# Mutating an antibody Fv against gliding motility protein GldC

The target is gliding motility protein GldC from Thermoflavifilum: MQQSRIEIQVSLDAARIPEAISWRASDTAAAEPRAAKAMLLSLWDMQTRTSLQMDLWTKEMRMDEMADFMYQTMMGMADSFERATHQGQLAQRLKDFAHEFIAEFVRIQQQLQSADASTR

The starting Fv, with its heavy and light chains each numbered sequentially: VH: QVQLVQSGAEVKETGESLNISCKVSGNSDDDYYISWVRQMPGNGLEWMGRIGLFVGWINYRPSFQGHVTISADKSTSTAYLQWRSLKASDTAMYYCARTDIFGRIFEDDDYPKLIWGQGTMVTVSS VL: EIVMTQSPLTLPVTPGAPASISCRSSQSPPPEDAANYLDWYLQKPGQSPQLLIYLVSNRASGVPDRFSGSGSGTDFTLKISRVEAEDVGVYYCMQSYEDYDFGQGTRLEIK

Predicted complex (target, then binder):
Amino acid sequence: MQQSRIEIQVSLDAARIPEAISWRASDTAAAEPRAAKAMLLSLWDMQTRTSLQMDLWTKEMRMDEMADFMYQTMMGMADSFERATHQGQLAQRLKDFAHEFIAEFVRIQQQLQSADASTR
Amino acid sequence: QVQLVQSGAEVKETGESLNISCKVSGNSDDDYYISWVRQMPGNGLEWMGRIGLFVGWINYRPSFQGHVTISADKSTSTAYLQWRSLKASDTAMYYCARTDIFGRIFEDDDYPKLIWGQGTMVTVSS
Amino acid sequence: EIVMTQSPLTLPVTPGAPASISCRSSQSPPPEDAANYLDWYLQKPGQSPQLLIYLVSNRASGVPDRFSGSGSGTDFTLKISRVEAEDVGVYYCMQSYEDYDFGQGTRLEIK
């Protein structure tokens, strides 16, 4: 019997807002805990057939980092789906959307910066 | 097998413009960053900034902001480092380096590593 | 910006002898676990840098076990238990949390 252990520690401030996320896993090369600014965790509950989710991010997480995080998460989900189902065309469609999502975010940010400059 | 091939050595004069390139070849990978690193003669390595090749996000070290331009052409998998007006102090070896943006804790290497190009020597004389 | 300071800057070593290189950061990046994003690179003469150690103490693939890394907080050390001729080059520590900050380098020489 082989087991893998994942430990996640979330430090909260007085208002119970996350200010640090620390993690380690027993089967990684690195022995020391590592920091994260955000996490998404989804569990497929067998009894209810629903996705139970835990979403956390620290105060230091920026808006552009959140967009990048969501983009990279979608890309990873597409890869997981293809590996599990062999549905490459559908996985590619999800990747295409992820690319469109992040490109549109960048475009929106550039427009906001241009609008700020023009009001001077 | 991923390889980064940089453009050839350049000998330039102060005030000239320059564009050097870094082409990524090998196995397909949709998502990665390309960083530029300067090594002045007799000195160490100095990270200048990076670009996400697919989405075009650019981050500069503040000391290089406004002094160089980092760009990319995703259709050719090529990143660029550009000067509008070279200075003698721009004489250096310039490396590009790639990091993949995805890792999986239990299946893949969970720490992104730099894959380096061969370097481009830029010599600027007054 | 975090300043990484290495010592010594030049390290002449007799073949077979041990070597030790120190790397100190000007501050720990918050959060404290981000200090563990400390890597070591070797640049052999005429070559591009290559990774030796990542996350303080983990050897990269193909790196001999005579190389080891240690440290915490702001103080880190690379050790070579028995220096060989192929180890000649410049060693850099690098802080890799968010941005990259290199140390100024340590030139290892065979005397």

All structures here are computed, and every effect on binding is inferred from those models rather than measured.

## Round 1: heavy F54Y/I101L

Heavy F54Y/I101L is predicted to bind more tightly than the starting design and becomes the running best. In CDR-H2, the tyrosine packs against target H99 as the phenylalanine did, and in CDR-H3 the leucine takes over the contact with target Q72. Heavy D31 now packs against target Y71 as well as hydrogen-bonding to it. These conservative changes may refine the fit against the target's helices, though their shares cannot be separated.

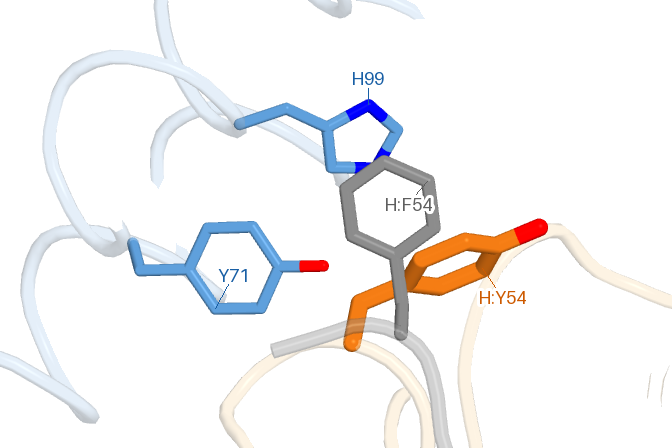
Heavy F54Y beside target Y71 and H99, with the old side chain in gray, the new one in orange and target residues in blue. Only one of the repeated predictions is pictured each time, with dashes for its possible hydrogen bonds; the text follows the consensus of the predictions, so the two can differ.

## Round 2: heavy D31E/Y54N/F106S

Heavy D31E/Y54N/F106S scores far below the running best. No reliable complex emerges, so only the original contacts can be examined. Heavy D31 bonds to target Y71, heavy Y54 lies against target H99, and heavy F106 covers target S4, I6, A25 and D27. Trading two aromatic rings for small polar groups probably removes much packing surface.

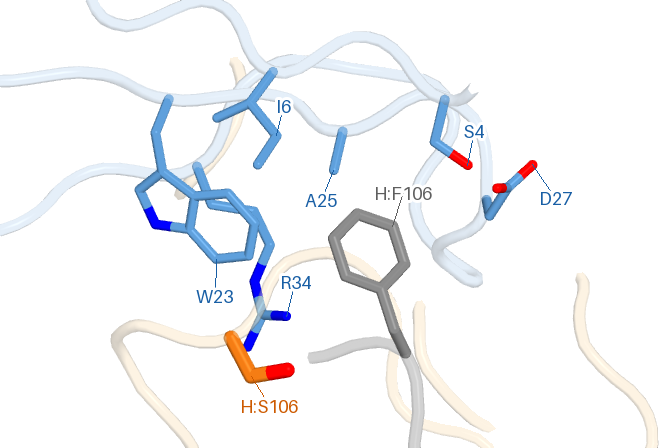
Heavy F106S, laid onto the earlier design's pose, near target S4, I6, A25 and D27.

## Round 3: heavy Y54F/P112S

Predicted affinity is much lower with heavy Y54F/P112S, and the model cannot place the antibody with confidence. The contacts offer little explanation: phenylalanine packed against target H99 in the starting design, and heavy P112 only grazes target R34. Serine might alter the shape of CDR-H3, but the two mutations are confounded.

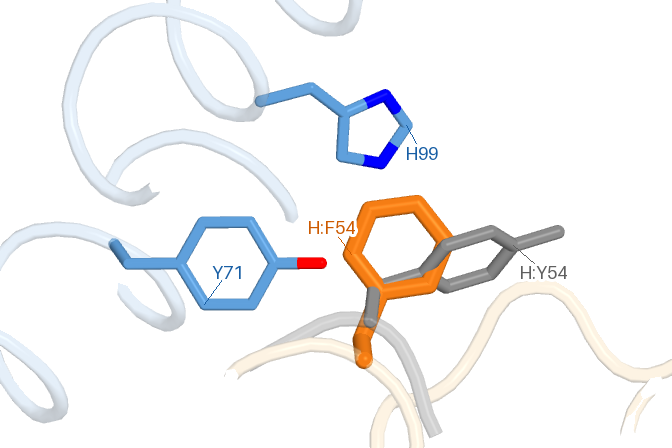
Heavy Y54F beside target Y71 and H99.

## Round 4: heavy R104Q and light N58D/E98R

Heavy R104Q with light N58D/E98R is predicted to be strongly deleterious, leaving the binding mode unresolved. In the running best, heavy R104 hydrogen-bonds to target S80 and the backbone of G76, while light N58 only brushes target A29. Light E98 forms a salt bridge with target K37, so reversing its charge could turn attraction into repulsion. The shorter glutamine may also miss the arginine's partners.

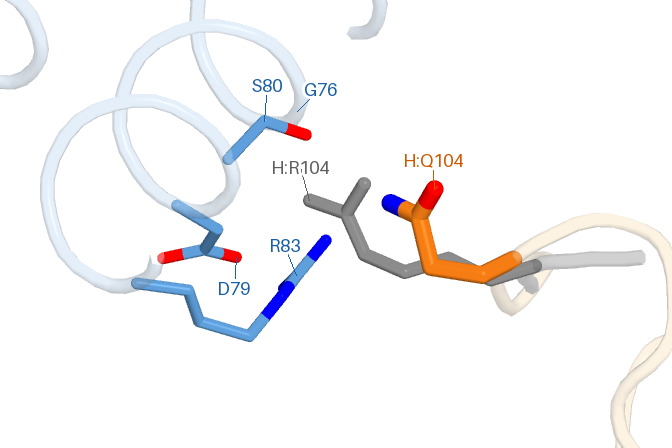
Heavy R104Q near target G76, D79, S80 and R83.

## Round 5: heavy E107D and light A34V

Heavy E107D with light A34V scores above the running best, and both mutations are carried forward. In CDR-L1, the alanine scarcely reached target A35, whereas the larger valine packs against target R34 and A35. Light Y37 also gains a hydrogen bond to target R34. The shorter acid at heavy 107 gives up the salt bridge with target R83, which suggests that the bridge is dispensable or that the closer fit on the target loop compensates.

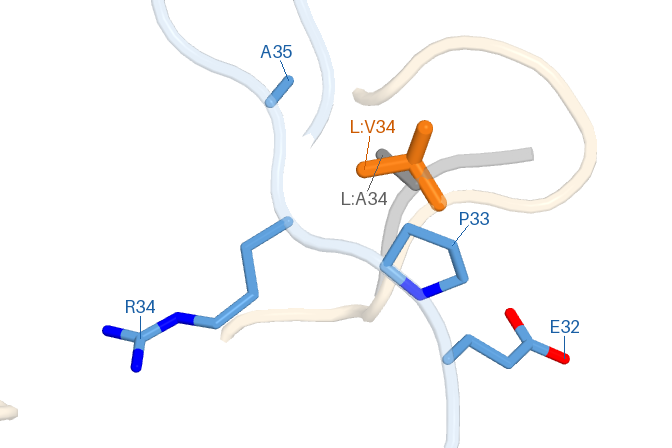
Light A34V beside target E32, P33, R34 and A35.

## Round 6: heavy D30Y/W57N and light A35H

Heavy D30Y/W57N with light A35H is expected to hurt greatly and yields no dependable structure. Heavy W57 spans target D64, D68, I102, F105 and V106, a partly hydrophobic surface poorly suited to asparagine. Light A35 sits against target E32 and shares a backbone hydrogen bond with target P33, where histidine may be too bulky. Heavy D30 has only marginal contact with target K95 at this stage.

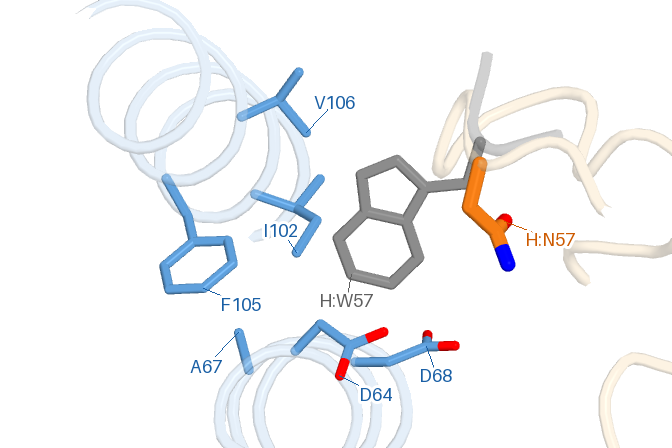
Heavy W57N, laid onto the earlier design's pose, near target D64, D68, I102, F105 and V106.

## Round 7: heavy D31E/F106Y

Heavy D31E/F106Y is predicted to bind far more weakly, with no trustworthy placement on the target. Glutamate could overreach the hydrogen bond from heavy D31 to target Y71, and tyrosine adds a hydroxyl where heavy F106 packs against target S4, I6 and A25. Both positions also changed in round 2, so either could be the sensitive one.

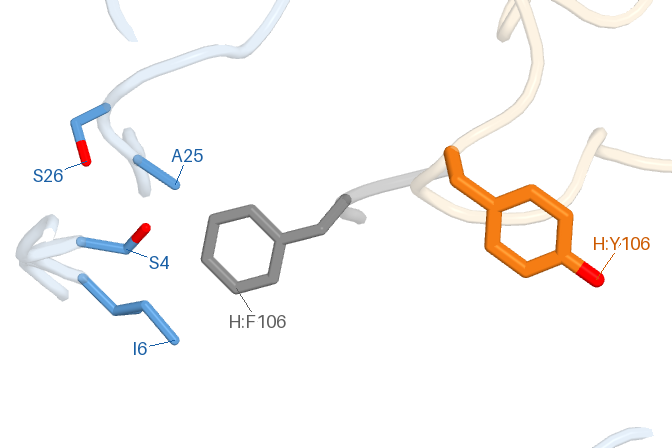
Heavy F106Y, laid onto the earlier design's pose, near target S4, I6, A25 and S26.

## Round 8: heavy W57L/F102Y and light P30K

Predicted affinity is higher with heavy W57L/F102Y and light P30K, which becomes the running best. Heavy F102 had only glancing contact with target Q72 and D79. The tyrosine packs against target M75 and G76 and hydrogen-bonds to D79, plausibly anchoring CDR-H3 on this helix. Its neighbour, heavy L101, gains packing against target Y71 and M75.

Heavy L57 covers less than the tryptophan did, retaining target D68 and V106. Light K30 only skims target A35, and light V34 gains contact with target P33. The tyrosine offers the clearest rationale, although it is not tested alone.

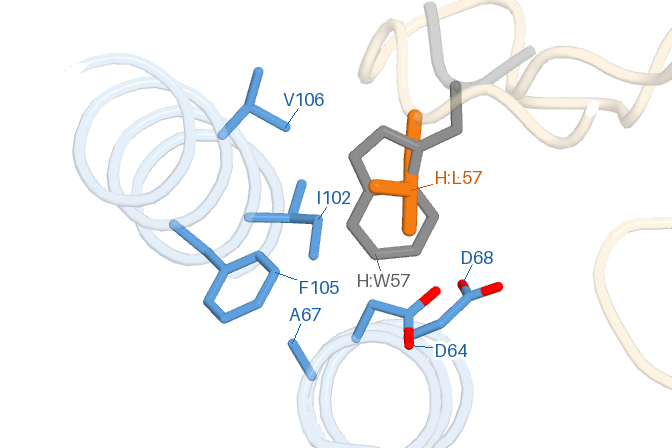
Heavy W57L near target D64, D68, I102, F105 and V106.

## Round 9: heavy F106V/D110E

Heavy F106V/D110E scores well below the running best, by a large margin and without a credible complex. Valine is hydrophobic but probably too small to replace the ring lying on target S4, I6, A25 and T28. Heavy D110 holds target R34 through a salt bridge and a backbone hydrogen bond, an arrangement that a longer acid might disturb despite keeping the charge.

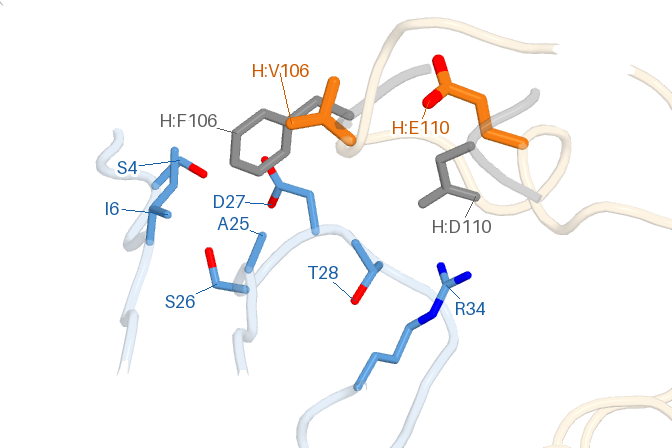
Heavy F106V/D110E near target S4, I6, A25, T28 and R34.

## Round 10: heavy Y102R/R104Y

Heavy Y102R/R104Y is predicted to be deleterious. Arginine could in principle pair with target D79, but at heavy 102 it makes no stable contact. Heavy Y104 hydrogen-bonds to target R83, removing the close approach of two positive charges, yet gives up the bonds to target G76 and S80. Heavy L101 also loses its packing on target Y71, Q72 and M75. These losses appear to outweigh small gains, including a hydrogen bond from heavy Y54 to target H99.

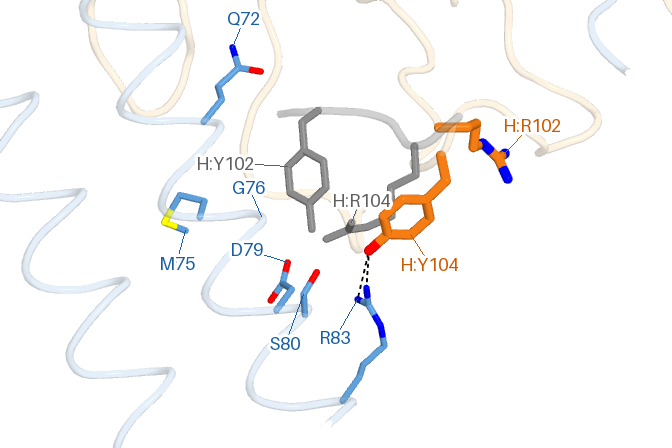
Heavy Y102R/R104Y near target M75, G76, D79, S80 and R83.

## Round 11: heavy I105V/P112N

Heavy I105V/P112N is expected to help and is adopted as the running best. The local contacts do not explain why: valine packs against target W23 as isoleucine did, and neither residue at heavy 112 steadily touches the target.

The differences lie elsewhere, suggesting a small shift in how the Fv sits. Heavy D30 gains a salt bridge with target K95 and packing on M75, and heavy V55 exchanges target Y71 for A103. Heavy F106 loses target S4, and light E98 loses a salt bridge with target R62.

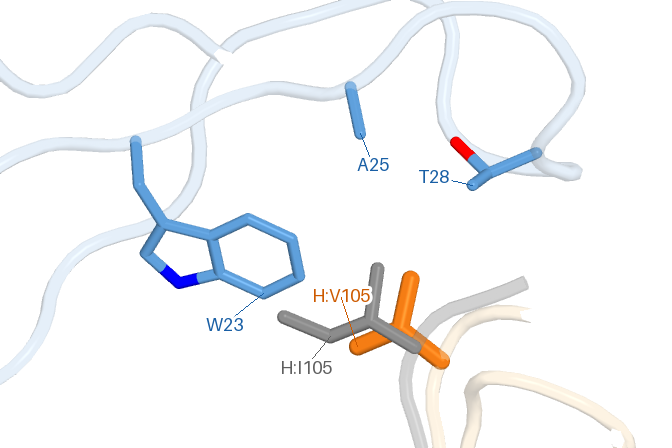
Heavy I105V beside target W23, A25 and T28.

## Round 12: heavy Y54L/V55N

With heavy Y54L/V55N, the Fv is predicted to bind much more weakly. Leucine only grazes target H99 and Y71, consistent with this site preferring a ring. Heavy N55 hydrogen-bonds to target D68 and packs on Y71 and I102, but leaves A103. Although heavy L57 gains some packing, heavy D30 loses target M75 and K95, and heavy Y33 loses its hydrogen bond to target Q72. The effect thus seems to spread from CDR-H2 into CDR-H1.

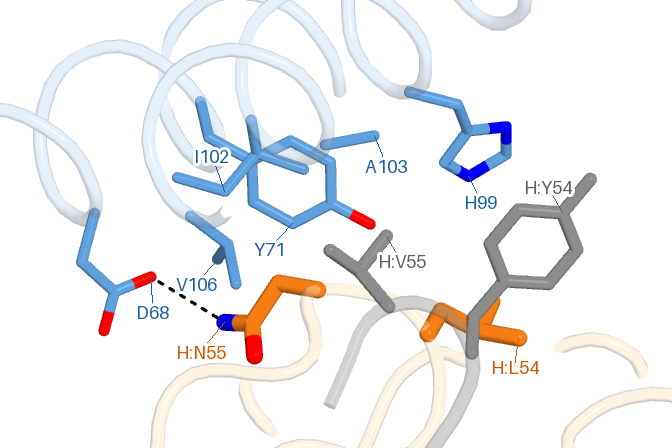
Heavy Y54L/V55N near target D68, Y71, H99, I102 and A103.

## Round 13: heavy Y102L and light K30P

Heavy Y102L with light K30P scores far below the running best. Leucine packs against target Q72 instead of M75 and G76, and cannot hydrogen-bond to D79. The same CDR-H1 contacts disappear as in round 12. Neither lysine nor proline at light 30 makes steady contact, so the tyrosine's removal is the likelier cause, though an indirect effect of proline remains possible.

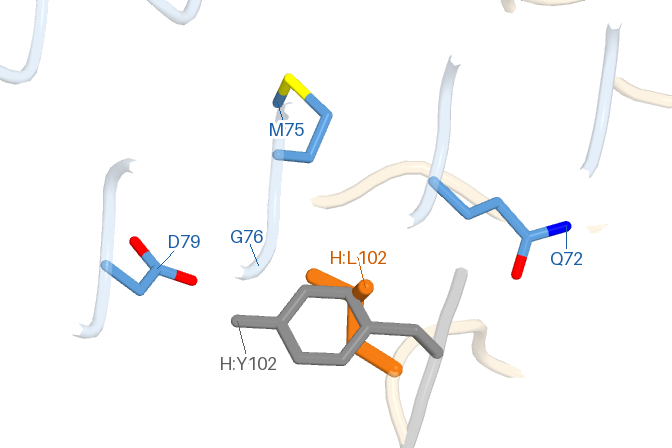
Heavy Y102L near target Q72, M75, G76 and D79.

## Round 14: heavy Y54T/Y102F

Predicted affinity is far lower for heavy Y54T/Y102F. Threonine makes only slight contact with target Y71 and H99. Heavy F102 merely brushes target Q72, much as it did just before round 8, and the same CDR-H1 contacts are lost again. Since the ring alone does not maintain the packing on target M75 and G76, the tyrosine's bond to D79 may be what holds it there.

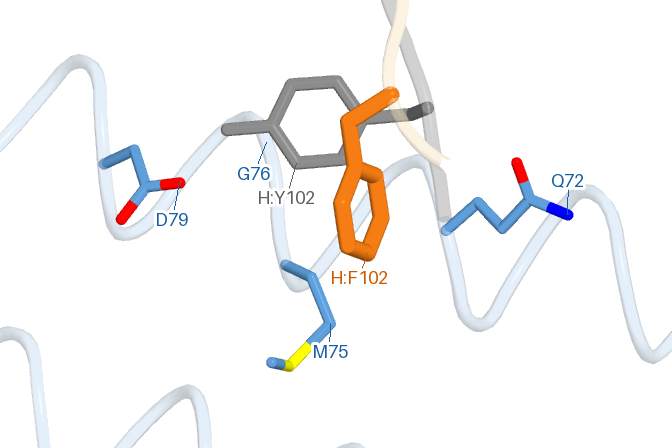
Heavy Y102F near target Q72, M75, G76 and D79.

## Round 15: heavy D30T/R104N

Heavy D30T/R104N is predicted to be strongly deleterious. The uncharged threonine loses the salt bridge with target K95 and the packing on M75. Asparagine appears too short to reach target G76 and S80, and only skims R83. The heavy R50 salt bridge with target D68 and the heavy Y33 bond to target Q72 also vanish. As in rounds 4 and 10, removing the positive charge near target R83 brings no net predicted benefit.

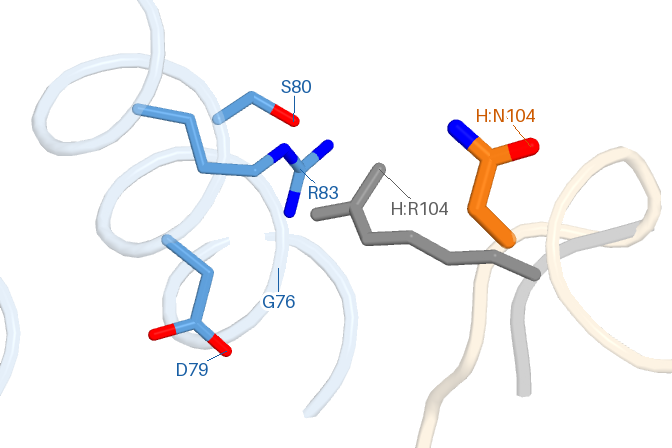
Heavy R104N near target G76, D79, S80 and R83.

## Round 16: heavy L57W and light D33Y

Heavy L57W with light D33Y is expected to hurt. Both residues nevertheless enlarge their footprints. Tryptophan adds target I102 and F105, while tyrosine, replacing an aspartate that hardly met target P33, packs on target A20, I21, S22, R34 and A35 and bonds to the I21 backbone. Heavy D107 also forms a salt bridge with target R83.

Against this, heavy R50 loses its bridge to target D68, heavy V55 loses target A103, and heavy D110 loses its bond to the backbone of target A29. The bulky rings may gain surface at the expense of fit elsewhere.

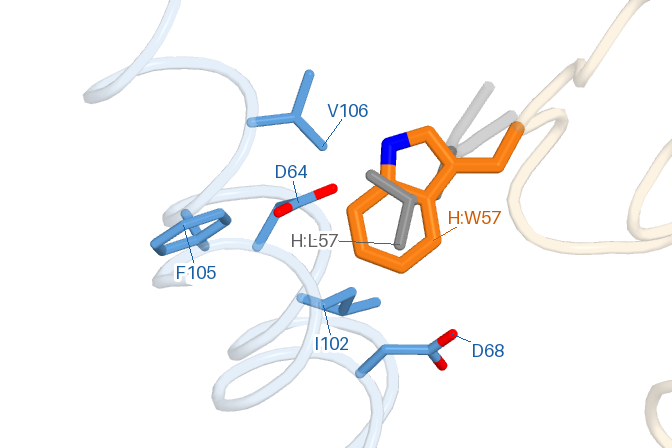
Heavy L57W near target D64, D68, I102, F105 and V106.

## Round 17: heavy Y33H/V105T

Heavy Y33H/V105T is predicted to bind far more weakly, and its position on the target is uncertain. Heavy Y33 hydrogen-bonds to target D68 and Q72, which the shorter histidine may not reach. Threonine resembles valine in shape but would put a hydroxyl against target W23, where the nonpolar isoleucine and valine both pack.

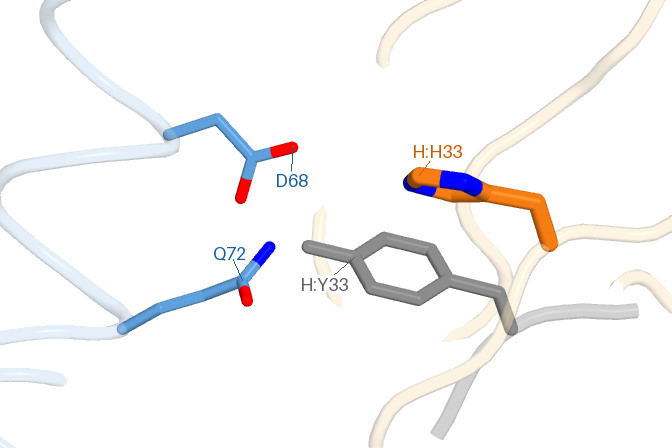
Heavy Y33H beside target D68 and Q72.

## The resulting design

The best design overall is that of round 11, carrying heavy F54Y/W57L/I101L/F102Y/I105V/E107D/P112N and light P30K/A34V. It scores far above the starting design, and its interface is predicted with confidence.

Its sequence is: VH: QVQLVQSGAEVKETGESLNISCKVSGNSDDDYYISWVRQMPGNGLEWMGRIGLYVGLINYRPSFQGHVTISADKSTSTAYLQWRSLKASDTAMYYCARTDLYGRVFDDDDYNKLIWGQGTMVTVSS VL: EIVMTQSPLTLPVTPGAPASISCRSSQSPKPEDVANYLDWYLQKPGQSPQLLIYLVSNRASGVPDRFSGSGSGTDFTLKISRVEAEDVGVYYCMQSYEDYDFGQGTRLEIK

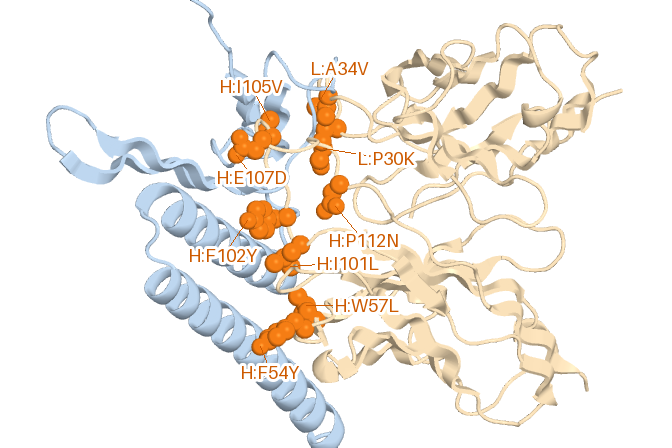
The whole final complex, with the target in pale blue, the binder in pale orange and the side chains that differ from the start as orange spheres.

## What GldC wants from a binder

Because every round changes several residues, preferences at single positions remain inferences. Along the target helix from D68 to S80, the predictions favor hydrogen-bonding side chains with the right reach: heavy D31 for target Y71, heavy Y33 for D68 and Q72, heavy Y102 for D79, and heavy R104 for G76 and S80. Heavy L101 supplies nonpolar packing among them, and heavy R50 pairs with target D68.

On the target helix from K95 to V106, they favor an acid at heavy 30 facing K95, tyrosine at heavy 54 against H99, and modest aliphatic residues at heavy 55 and 57. The target's strands suit a nonpolar residue at heavy 105 against W23 and phenylalanine at heavy 106 against I6 and A25. The loop from target A29 to K37 suits aspartate at heavy 110, compact nonpolar residues at light 34 and 35, and an acid at light 98.

The predictions disfavor replacing the rings at heavy 33, 54, 102 and 106, even with close relatives, as well as introducing polar groups at hydrophobic contacts or reversing a salt-bridged charge. Extra bulk is no advantage in itself when it comes with the loss of well-placed polar contacts.